# Shaping a nanobody against a YcfA family protein

Target, a YcfA family protein: MSEKMPVVSGKTLIRFLESIGYEVARQRGSHVRLVKSTMAGNHKITIPNHNPVAKGTLSDILSKVSLWCQIDKQHLAARLKEF

Starting nanobody (VHH): QVQLQESGGGLVQPGGSLRLSCAASGFSFSPFAMYWVRQAPEKGLEWVSTITAIQGRTYYKDSVKGRFTVSRDNAKNTLYLQMNSLKPEDAAQYYCATDADSGGRWMAYRGQGTQVTVSS

Structure prediction before any mutation:
């Protein structure tokens, strides 16, 4: 139980990711593509805009963001919970 | 080589205002999100505000929302923070930051900072 995912909507997750540098590039159906620009290229990730986002999907998204942005995953989850 | 230089700090009374600036050099910062962070003595870095690159969307820590306004002038490679209704808890060293490194690491670069002091 070391990994605790908050219950959040896709809209909240998108706004949170924008606060750490992602931007909406496009939407196709219920899926929203976010892009974060870097000097080495673009970090792209797709968010299911559901309410709520399934916890397994949220965990996978935060793992990718944690790796790319070098932010501890539990720190991301804690910030998202309070966002 | 990414370089950031903050300015505009100083001493103000509670309720006062300051406008911070951050001049970027060594890169064009227009494609990158920019951030303001702050650090009070014996405390860690605290995220304050974000402005996104393309759409210019702004986000704020709850305790400063409604009082602080972040903006950017991409033509001048300059980031701003307008701070109104300053409180003693806002006193800190303020830094601008960016993710402009090879991995896009969150707030990988920051400047030397500018001191904001709030006292009567």
């Amino acid at each position: 139980m070391s990994e605790k995912m908050p219950v959040v909507s896709g809209k909240t997750l998108i706004r949170f990711l924008e606060s750490i540098g992602y931007e909406v590039a496009r939407q196709r159906g219920s899926h929203v593509r976010l892009v974060k620009s870097t000097m080495a290229g673009n970090h792209k990730i797709t968010i299911p805009n559901h309410n709520p986002v399934a916890k397994g999907t949220l965990s996978d998204i935060l793992s990718k963001v944690s790796l790319w942005c070098q932010i501890d995953k539990q720190h991301l989850a804690a910030r998202l919970k309070e966002f | 080589q990414v370089q950031l230089q903050e300015s505009g700090g100083g001493l103000v009374q509670p309720g006062g205002s300051l406008r911070l600036s951050c001049a970027a050099s060594g890169f064009s910062f227009s494609p990158f999100a920019m951030y303001w962070v702050r650090q009070a003595p014996e405390k860690g870095l605290e995220w304050v505000s974000t402005i996104t690159a393309i759409q210019g969307r702004t986000y704020y820590k709850d305790s400063v929302k409604g009082r602080f306004t972040v903006s950017r002038d991409n033509a001048k490679n300059t980031l701003y923070l307008q701070m109104n209704s300053l409180k003693p808890e806002d006193a800190a060293q303020y830094y601008c930051a960016t993710d402009a490194d090879s991995g896009g690491r969150w707030m990988a670069y920051r400047g030397q900072g500018t001191q904001v002091t709030v006292s009567s």

The site spans the target's helical residues Glu18, Ser19 and Ile20, strand residues Glu23 and Lys36, a loop from Thr38 to Ala40, and a patch around Cys69 and Ile71. The nanobody meets it mainly through its three binding loops, CDR1, CDR2 and CDR3. Numbering runs sequentially along each chain and follows no antibody scheme.

All structures and binding outcomes here are a model's predictions, and none has been measured. Each variant is compared with the reference, the best design so far, beginning with the starting nanobody.

## 1. I54R, D101G and W106P

What happens when CDR2 and CDR3 change together? Binder Ile54 rests against target Glu23, while Asp101 only grazes the target loop around Met39. Binder Trp106 contacts target Ile20, Ile71 and Arg79, and shares a backbone hydrogen bond with Cys69.

The variant ranks about level, so the reference stays. Arg54 adds a salt bridge to target Glu23, while Pro106, lacking a backbone NH, loses the bond to target Cys69. Gly101 remains marginal. A gain and a loss may be cancelling out.

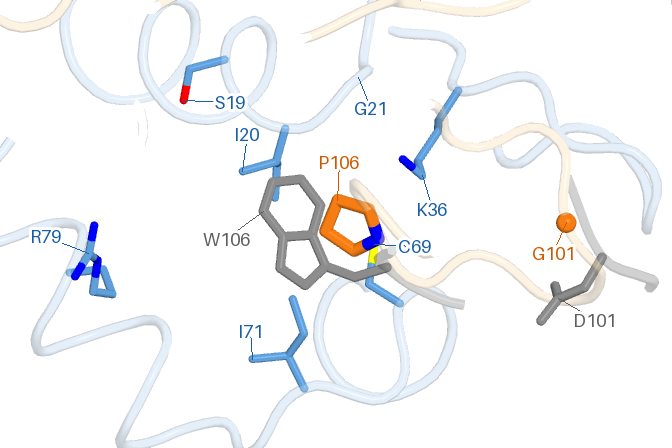
W106P and D101G near target Ile20, Cys69 and Ile71, with old side chains gray, new ones orange and target residues blue. Only one of the repeated predictions is pictured each time, with dashes for its possible hydrogen bonds; the discussion ignores those that don't recur across predictions.

## 2. S102E

How does glutamate fare in place of CDR3's Ser102, which only brushes target Ala40?

It ranks far higher and becomes the reference. The Glu102 backbone hydrogen-bonds to target Thr38 and Ala40, and neighboring Asp101 gains a backbone bond to target Met39. Since these all use the binder's main chain, the swap probably helps CDR3 line up along the target loop.

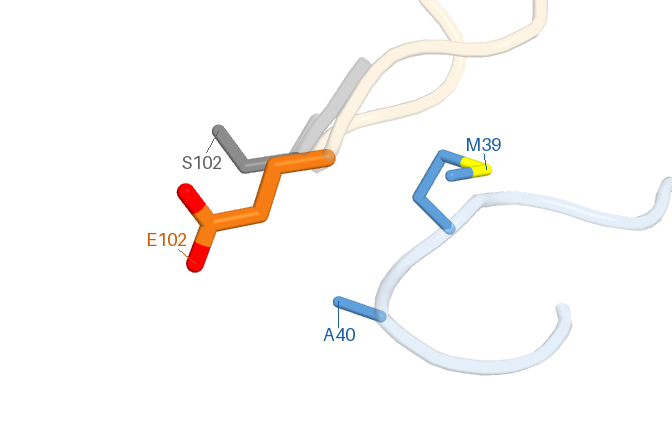
S102E beside target Met39 and Ala40.

## 3. A53H

What does histidine do at CDR2's Ala53, whose backbone hydrogen-bonds to target Glu23?

By the model, this variant is less likely to bind. His53 touches and hydrogen-bonds to Glu23, but binder Gln55 loses its backbone bond to that residue, Thr52 leaves target Glu18, and Glu102 loses its bond to target Ala40. Making room for the ring seems to shift the binder.

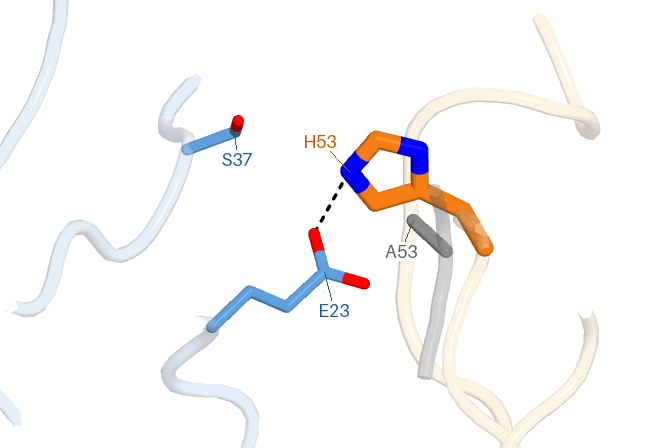
A53H with target Glu23 and Ser37.

## 4. I54R

What does arginine at 54 do by itself? In CDR2, Ile54 lies against target Glu23 and bonds to it through the backbone.

The swap is predicted to stabilize the complex and is carried forward. Arg54 keeps the backbone bond and adds a hydrogen bond to target Ser37, while binder Gln55 settles against target Glu23. A long, positive side chain plausibly suits this polar, acidic spot better than a hydrocarbon.

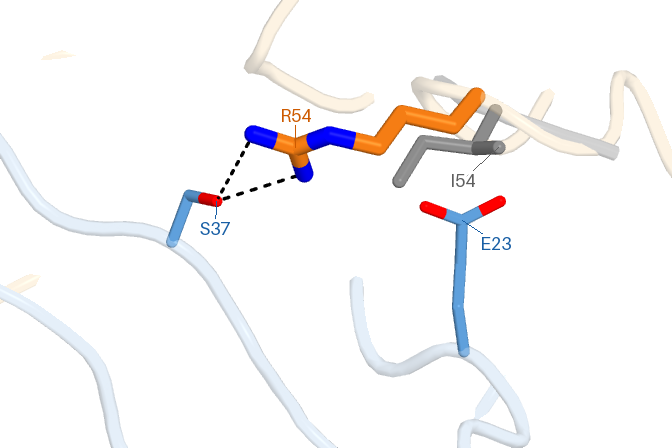
I54R next to target Glu23 and Ser37.

## 5. A33L

How does leucine compare with CDR1's Ala33, now in faint contact with target Gly21?

The variant ranks far lower, and the model cannot place it on the target with confidence. There are no new contacts to interpret, but the space facing the target backbone may be too shallow for leucine.

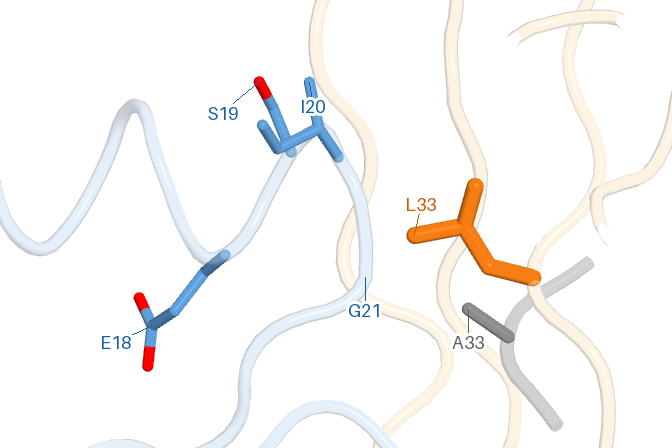
A33L near target Glu18, Ser19, Ile20 and Gly21.

## 6. T52Y

What if tyrosine replaces Thr52? This CDR2 residue sits against target Glu18 and Glu23, hydrogen-bonding to the latter.

Binding becomes far less likely, by the model, and no reliable arrangement of the complex emerges. Threonine is compact enough to fit between the two glutamates, where a large ring probably does not.

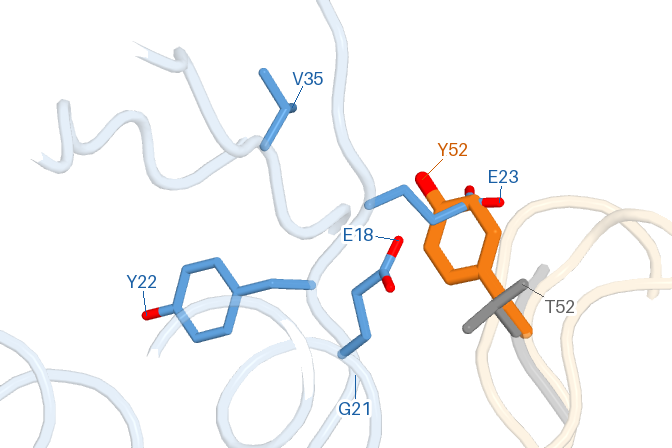
T52Y laid onto the earlier design's pose, with target Glu18, Gly21 and Glu23.

## 7. P31V, R57K and W106F

What comes of one swap in each loop? Binder Pro31 makes a backbone hydrogen bond to target Ser37, Arg57 forms a salt bridge with target Glu18, and Trp106 lies against target Ile20, Ile71 and Arg79.

Together they rank higher, and all three enter the reference. Val31 scarcely reaches target Ser37. Lys57 keeps the salt bridge and also packs against target Glu18. Phe106 gives up target Arg79 but holds both isoleucines and the backbone bond to Cys69, and binder Tyr59 gains contact with target Phe83. A closer fit around Glu18 may help, though no single swap can be credited.

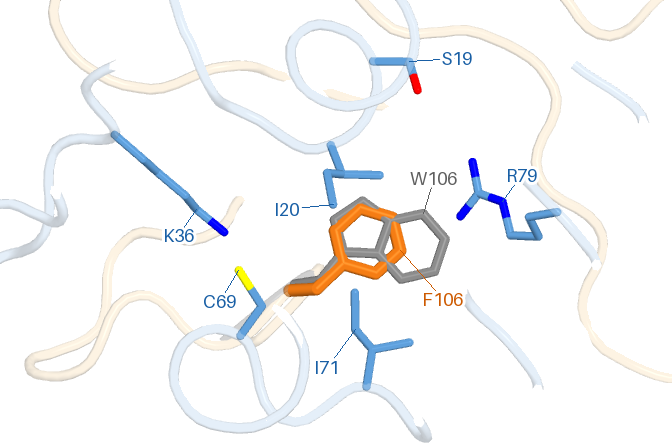
W106F among target Ile20, Cys69, Ile71 and Arg79.

## 8. D101G

What happens when CDR3's Asp101, paired backbone to backbone with target Met39, becomes glycine?

The model predicts a less stable complex. Gly101 keeps the pairing, but binder Glu102 loses its bond to target Thr38, and Arg54 loses the salt bridge it makes to target Glu23 in the current reference. Glycine's flexibility may loosen the loop.

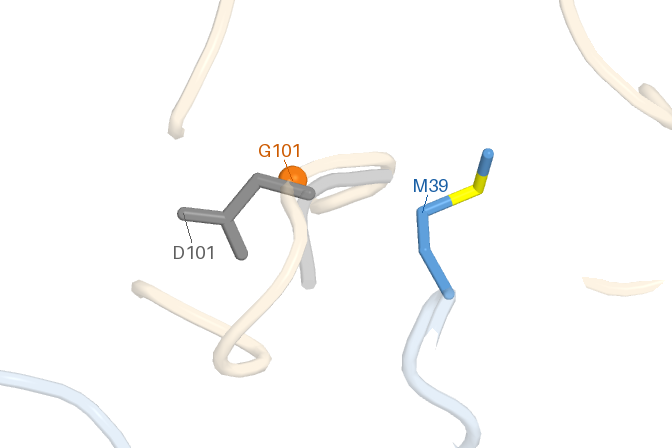
D101G beside target Met39.

## 9. E102V

How does valine serve in place of binder Glu102, whose backbone bonds to target Thr38 and Ala40?

This variant ranks lower. Both hydrogen bonds survive, so the contacts do not explain the drop. Valine's branched, nonpolar side chain may be less suited to this loop's shape or surroundings.

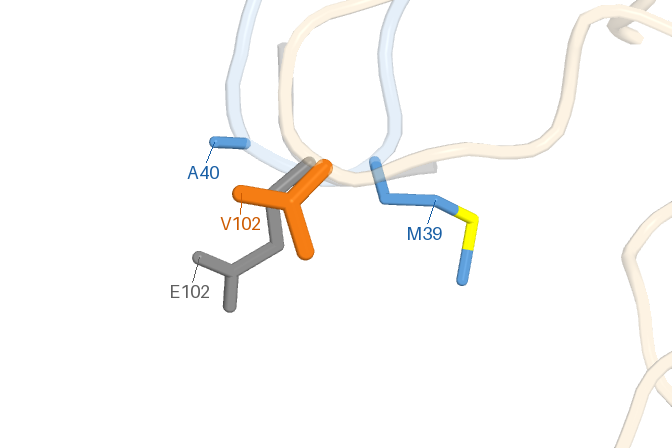
E102V with target Met39 and Ala40.

## 10. F32S

What follows when serine replaces Phe32, the CDR1 ring lying across target Ser37, Thr38 and Met39?

The swap is predicted to destabilize the complex greatly. Ser32 makes no lasting contact with the target. Binder Thr52 and Lys57 also stop packing against target Glu18, and Tyr35 loses its bond to target Gly21. New contacts with target Ser19 and Met39 do not compensate, which suggests that the ring steadies the wider interface.

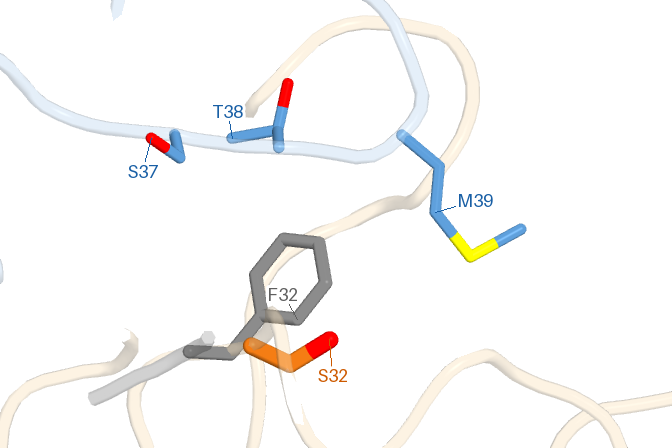
F32S facing target Ser37, Thr38 and Met39.

## 11. Q55I, G104P and R105N

How do one CDR2 swap and two CDR3 swaps combine? Binder Gln55 touches target Glu23 and hydrogen-bonds to the Val24 backbone. The backbone of binder Gly104 bonds to target Lys36, and Arg105 leans on target Gln70.

The combination ranks far lower. Ile55 holds target Glu23 but cannot make the side-chain bond to Val24. Pro104 loses the bond to target Lys36, Asn105 moves to target Ile71, and binder Phe32 slips off target Met39. Lost hydrogen bonds and a stiffened CDR3 are plausible causes that cannot be separated here.

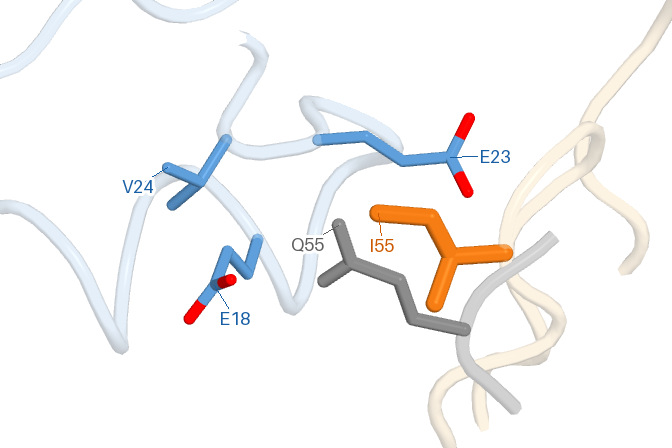
Q55I near target Glu18, Glu23 and Val24.

## 12. E102P

What does proline do at binder position 102, where glutamate's backbone bonds to target Thr38 and Ala40?

Predicted binding is essentially unchanged, and the reference keeps Glu102. Pro102 makes both bonds, although binder Arg54 loses its salt bridge to target Glu23. A negative charge at 102 therefore looks dispensable, and backbone shape may matter more.

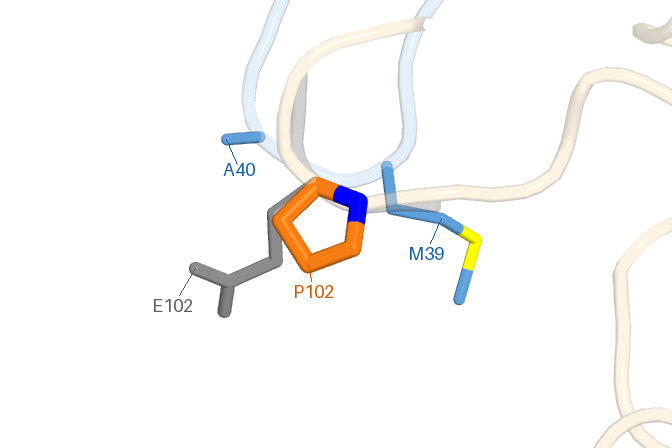
E102P alongside target Met39 and Ala40.

## 13. E102D

And if binder Glu102, with those same backbone bonds, is shortened to aspartate?

The two rank about equally, so glutamate stays. Asp102 preserves the bonds and rests against target Ala40, while binder Ala100 gains contact with target Met39. The extra packing brings no evident benefit.

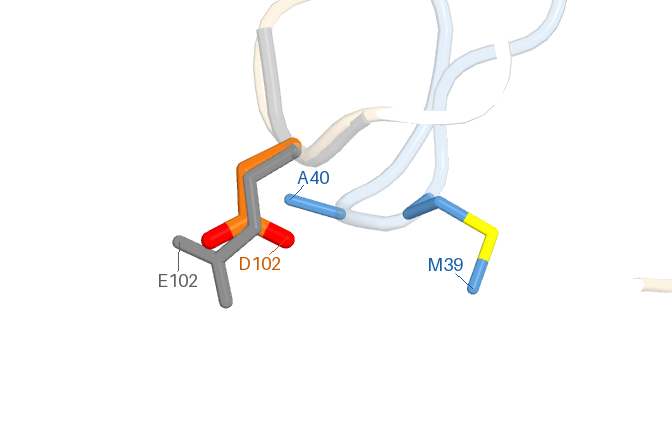
E102D next to target Met39 and Ala40.

## 14. T50L, Q55Y and G104S

What is the effect of enlarging three residues? In CDR2, Thr50 touches target Ser19 and hydrogen-bonds to its backbone, while Gln55 bonds to target Glu23 and Val24. In CDR3, Gly104 bonds to target Lys36.

The model finds this variant far less likely to bind and gives it no dependable placement. Leucine lacks threonine's hydroxyl and needs more room, which could disrupt the contact with Ser19, but either of the other swaps may contribute.

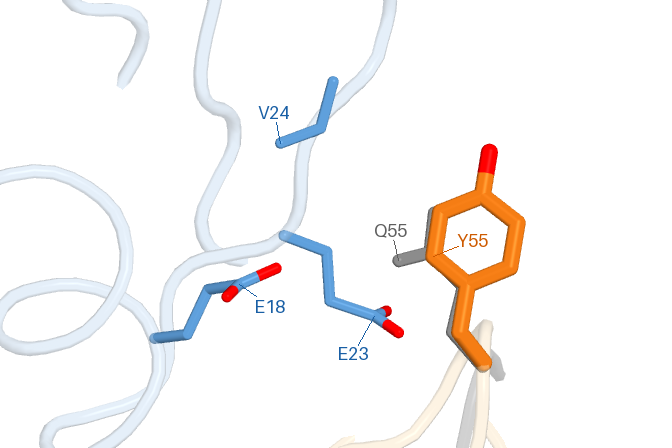
Q55Y laid onto the earlier design's pose, with target Glu18, Glu23 and Val24.

## 15. A33N

How does polar asparagine fare at binder Ala33, which just skims target Gly21?

It ranks far below the reference, with no trustworthy bound structure. Since a polar and a nonpolar replacement fare alike, size is the likelier problem at this position.

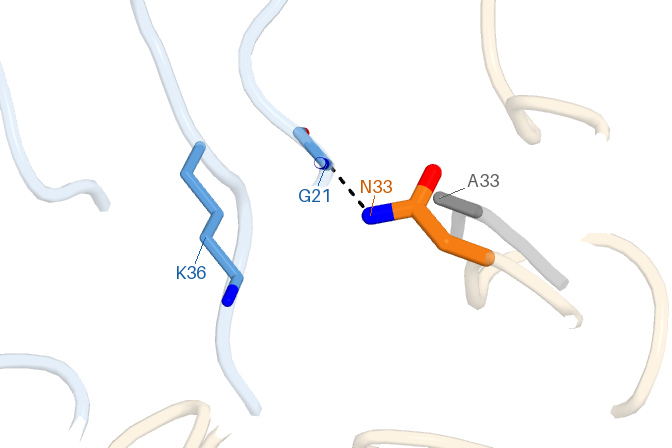
A33N with target Gly21 and Lys36.

## 16. A53V

What about valine at binder Ala53, which in this reference has only slight contact with target Glu23?

A large destabilization is predicted. Val53 is no better engaged, and its neighbors let go of target Glu23: Thr52 loses its packing, and Arg54 and Gln55 their backbone bonds. As with histidine, added bulk appears to distort CDR2.

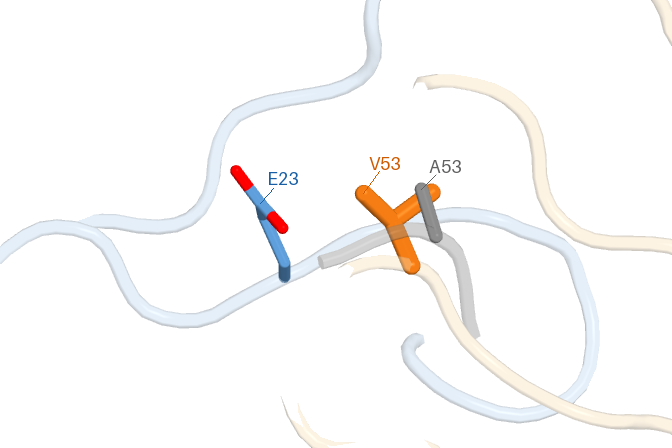
A53V beside target Glu23.

## 17. T52F

How does phenylalanine do in place of binder Thr52, nestled against target Glu18 and Glu23?

The variant ranks far lower, and its position on the target is uncertain. Phenylalanine is tyrosine without the hydroxyl, so the shared result points to the ring's bulk or the loss of threonine's own fit.

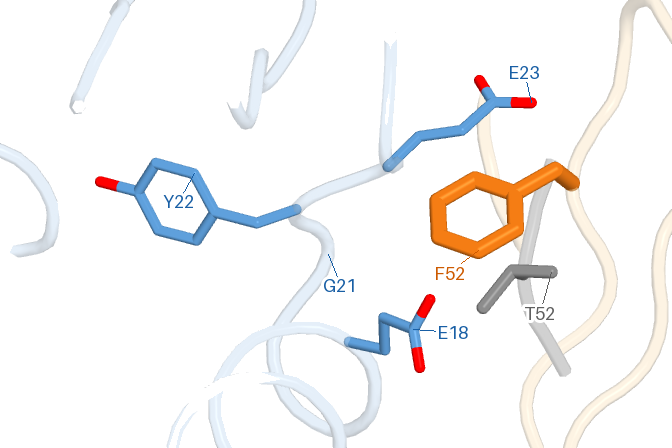
T52F among target Glu18, Gly21, Tyr22 and Glu23.

## 18. T50L, R54Q and E102L

What do two leucines and a glutamine bring? Binder Thr50 bonds to the backbone of target Ser19, Arg54 forms a salt bridge with target Glu23, and Glu102 bonds to target Thr38 and Ala40.

By the model, binding is far less likely, and no convincing complex forms. T50L appears in two variants that fall this far, making it a suspect, but it is never tested alone. Removing the charge at 54 or placing leucine at 102 could also matter.

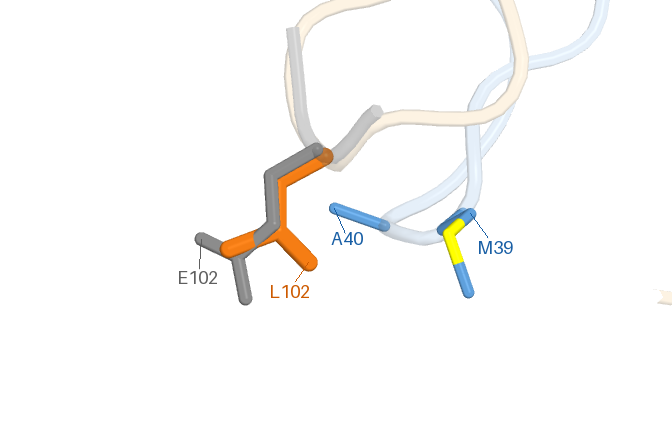
E102L near target Met39 and Ala40.

## Which design ranks highest?

Variant 7 is the overall best. It carries P31V, I54R, R57K, S102E and W106F, ranks far higher than the start, and has a confidently predicted interface.

Its sequence: QVQLQESGGGLVQPGGSLRLSCAASGFSFSVFAMYWVRQAPEKGLEWVSTITARQGKTYYKDSVKGRFTVSRDNAKNTLYLQMNSLKPEDAAQYYCATDADEGGRFMAYRGQGTQVTVSS

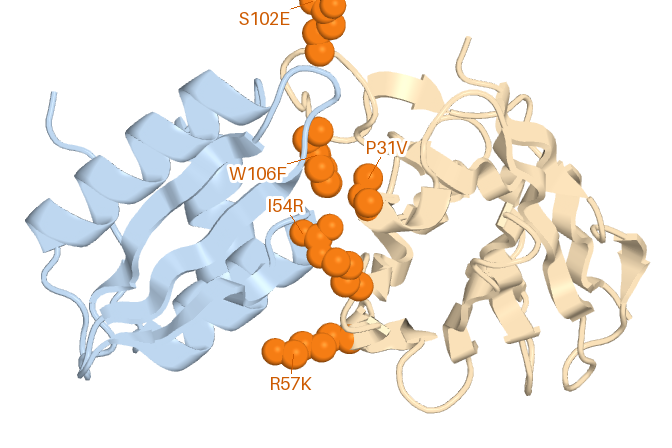
The whole final complex, with the target pale blue, the binder pale orange and the side chains that differ from the start as orange spheres.

## What does this target want from a binder?

The predictions favor a CDR3 whose backbone pairs with target Thr38, Met39 and Ala40. At binder position 102, glutamate, aspartate and proline serve about equally, while valine and serine rank below glutamate. Aspartate is preferred to glycine at 101. In the best design, binder Asp99 and Gly104 hold target Lys36, and an aromatic ring at 106 covers target Ile20 and Ile71.

In CDR2, the favored design meets the target's acidic side chains with positive ones, Arg54 at target Glu23 and Lys57 at target Glu18. Polar Thr50 and Gln55 bond to the target backbone, and Tyr59 lies along the target helix. In CDR1, the ring of Phe32 covers target Ser37 to Met39, and Tyr35 bonds to the backbone of target Ile20 and Gly21.

The predictions argue against enlarging binder Ala33 or Ala53, putting a ring at 52, or cutting Phe32 down to serine. Swaps at 50, 55, 104 and 105 also call for caution, although they are seen only in combination. A small residue with little contact is not necessarily a sign of spare room.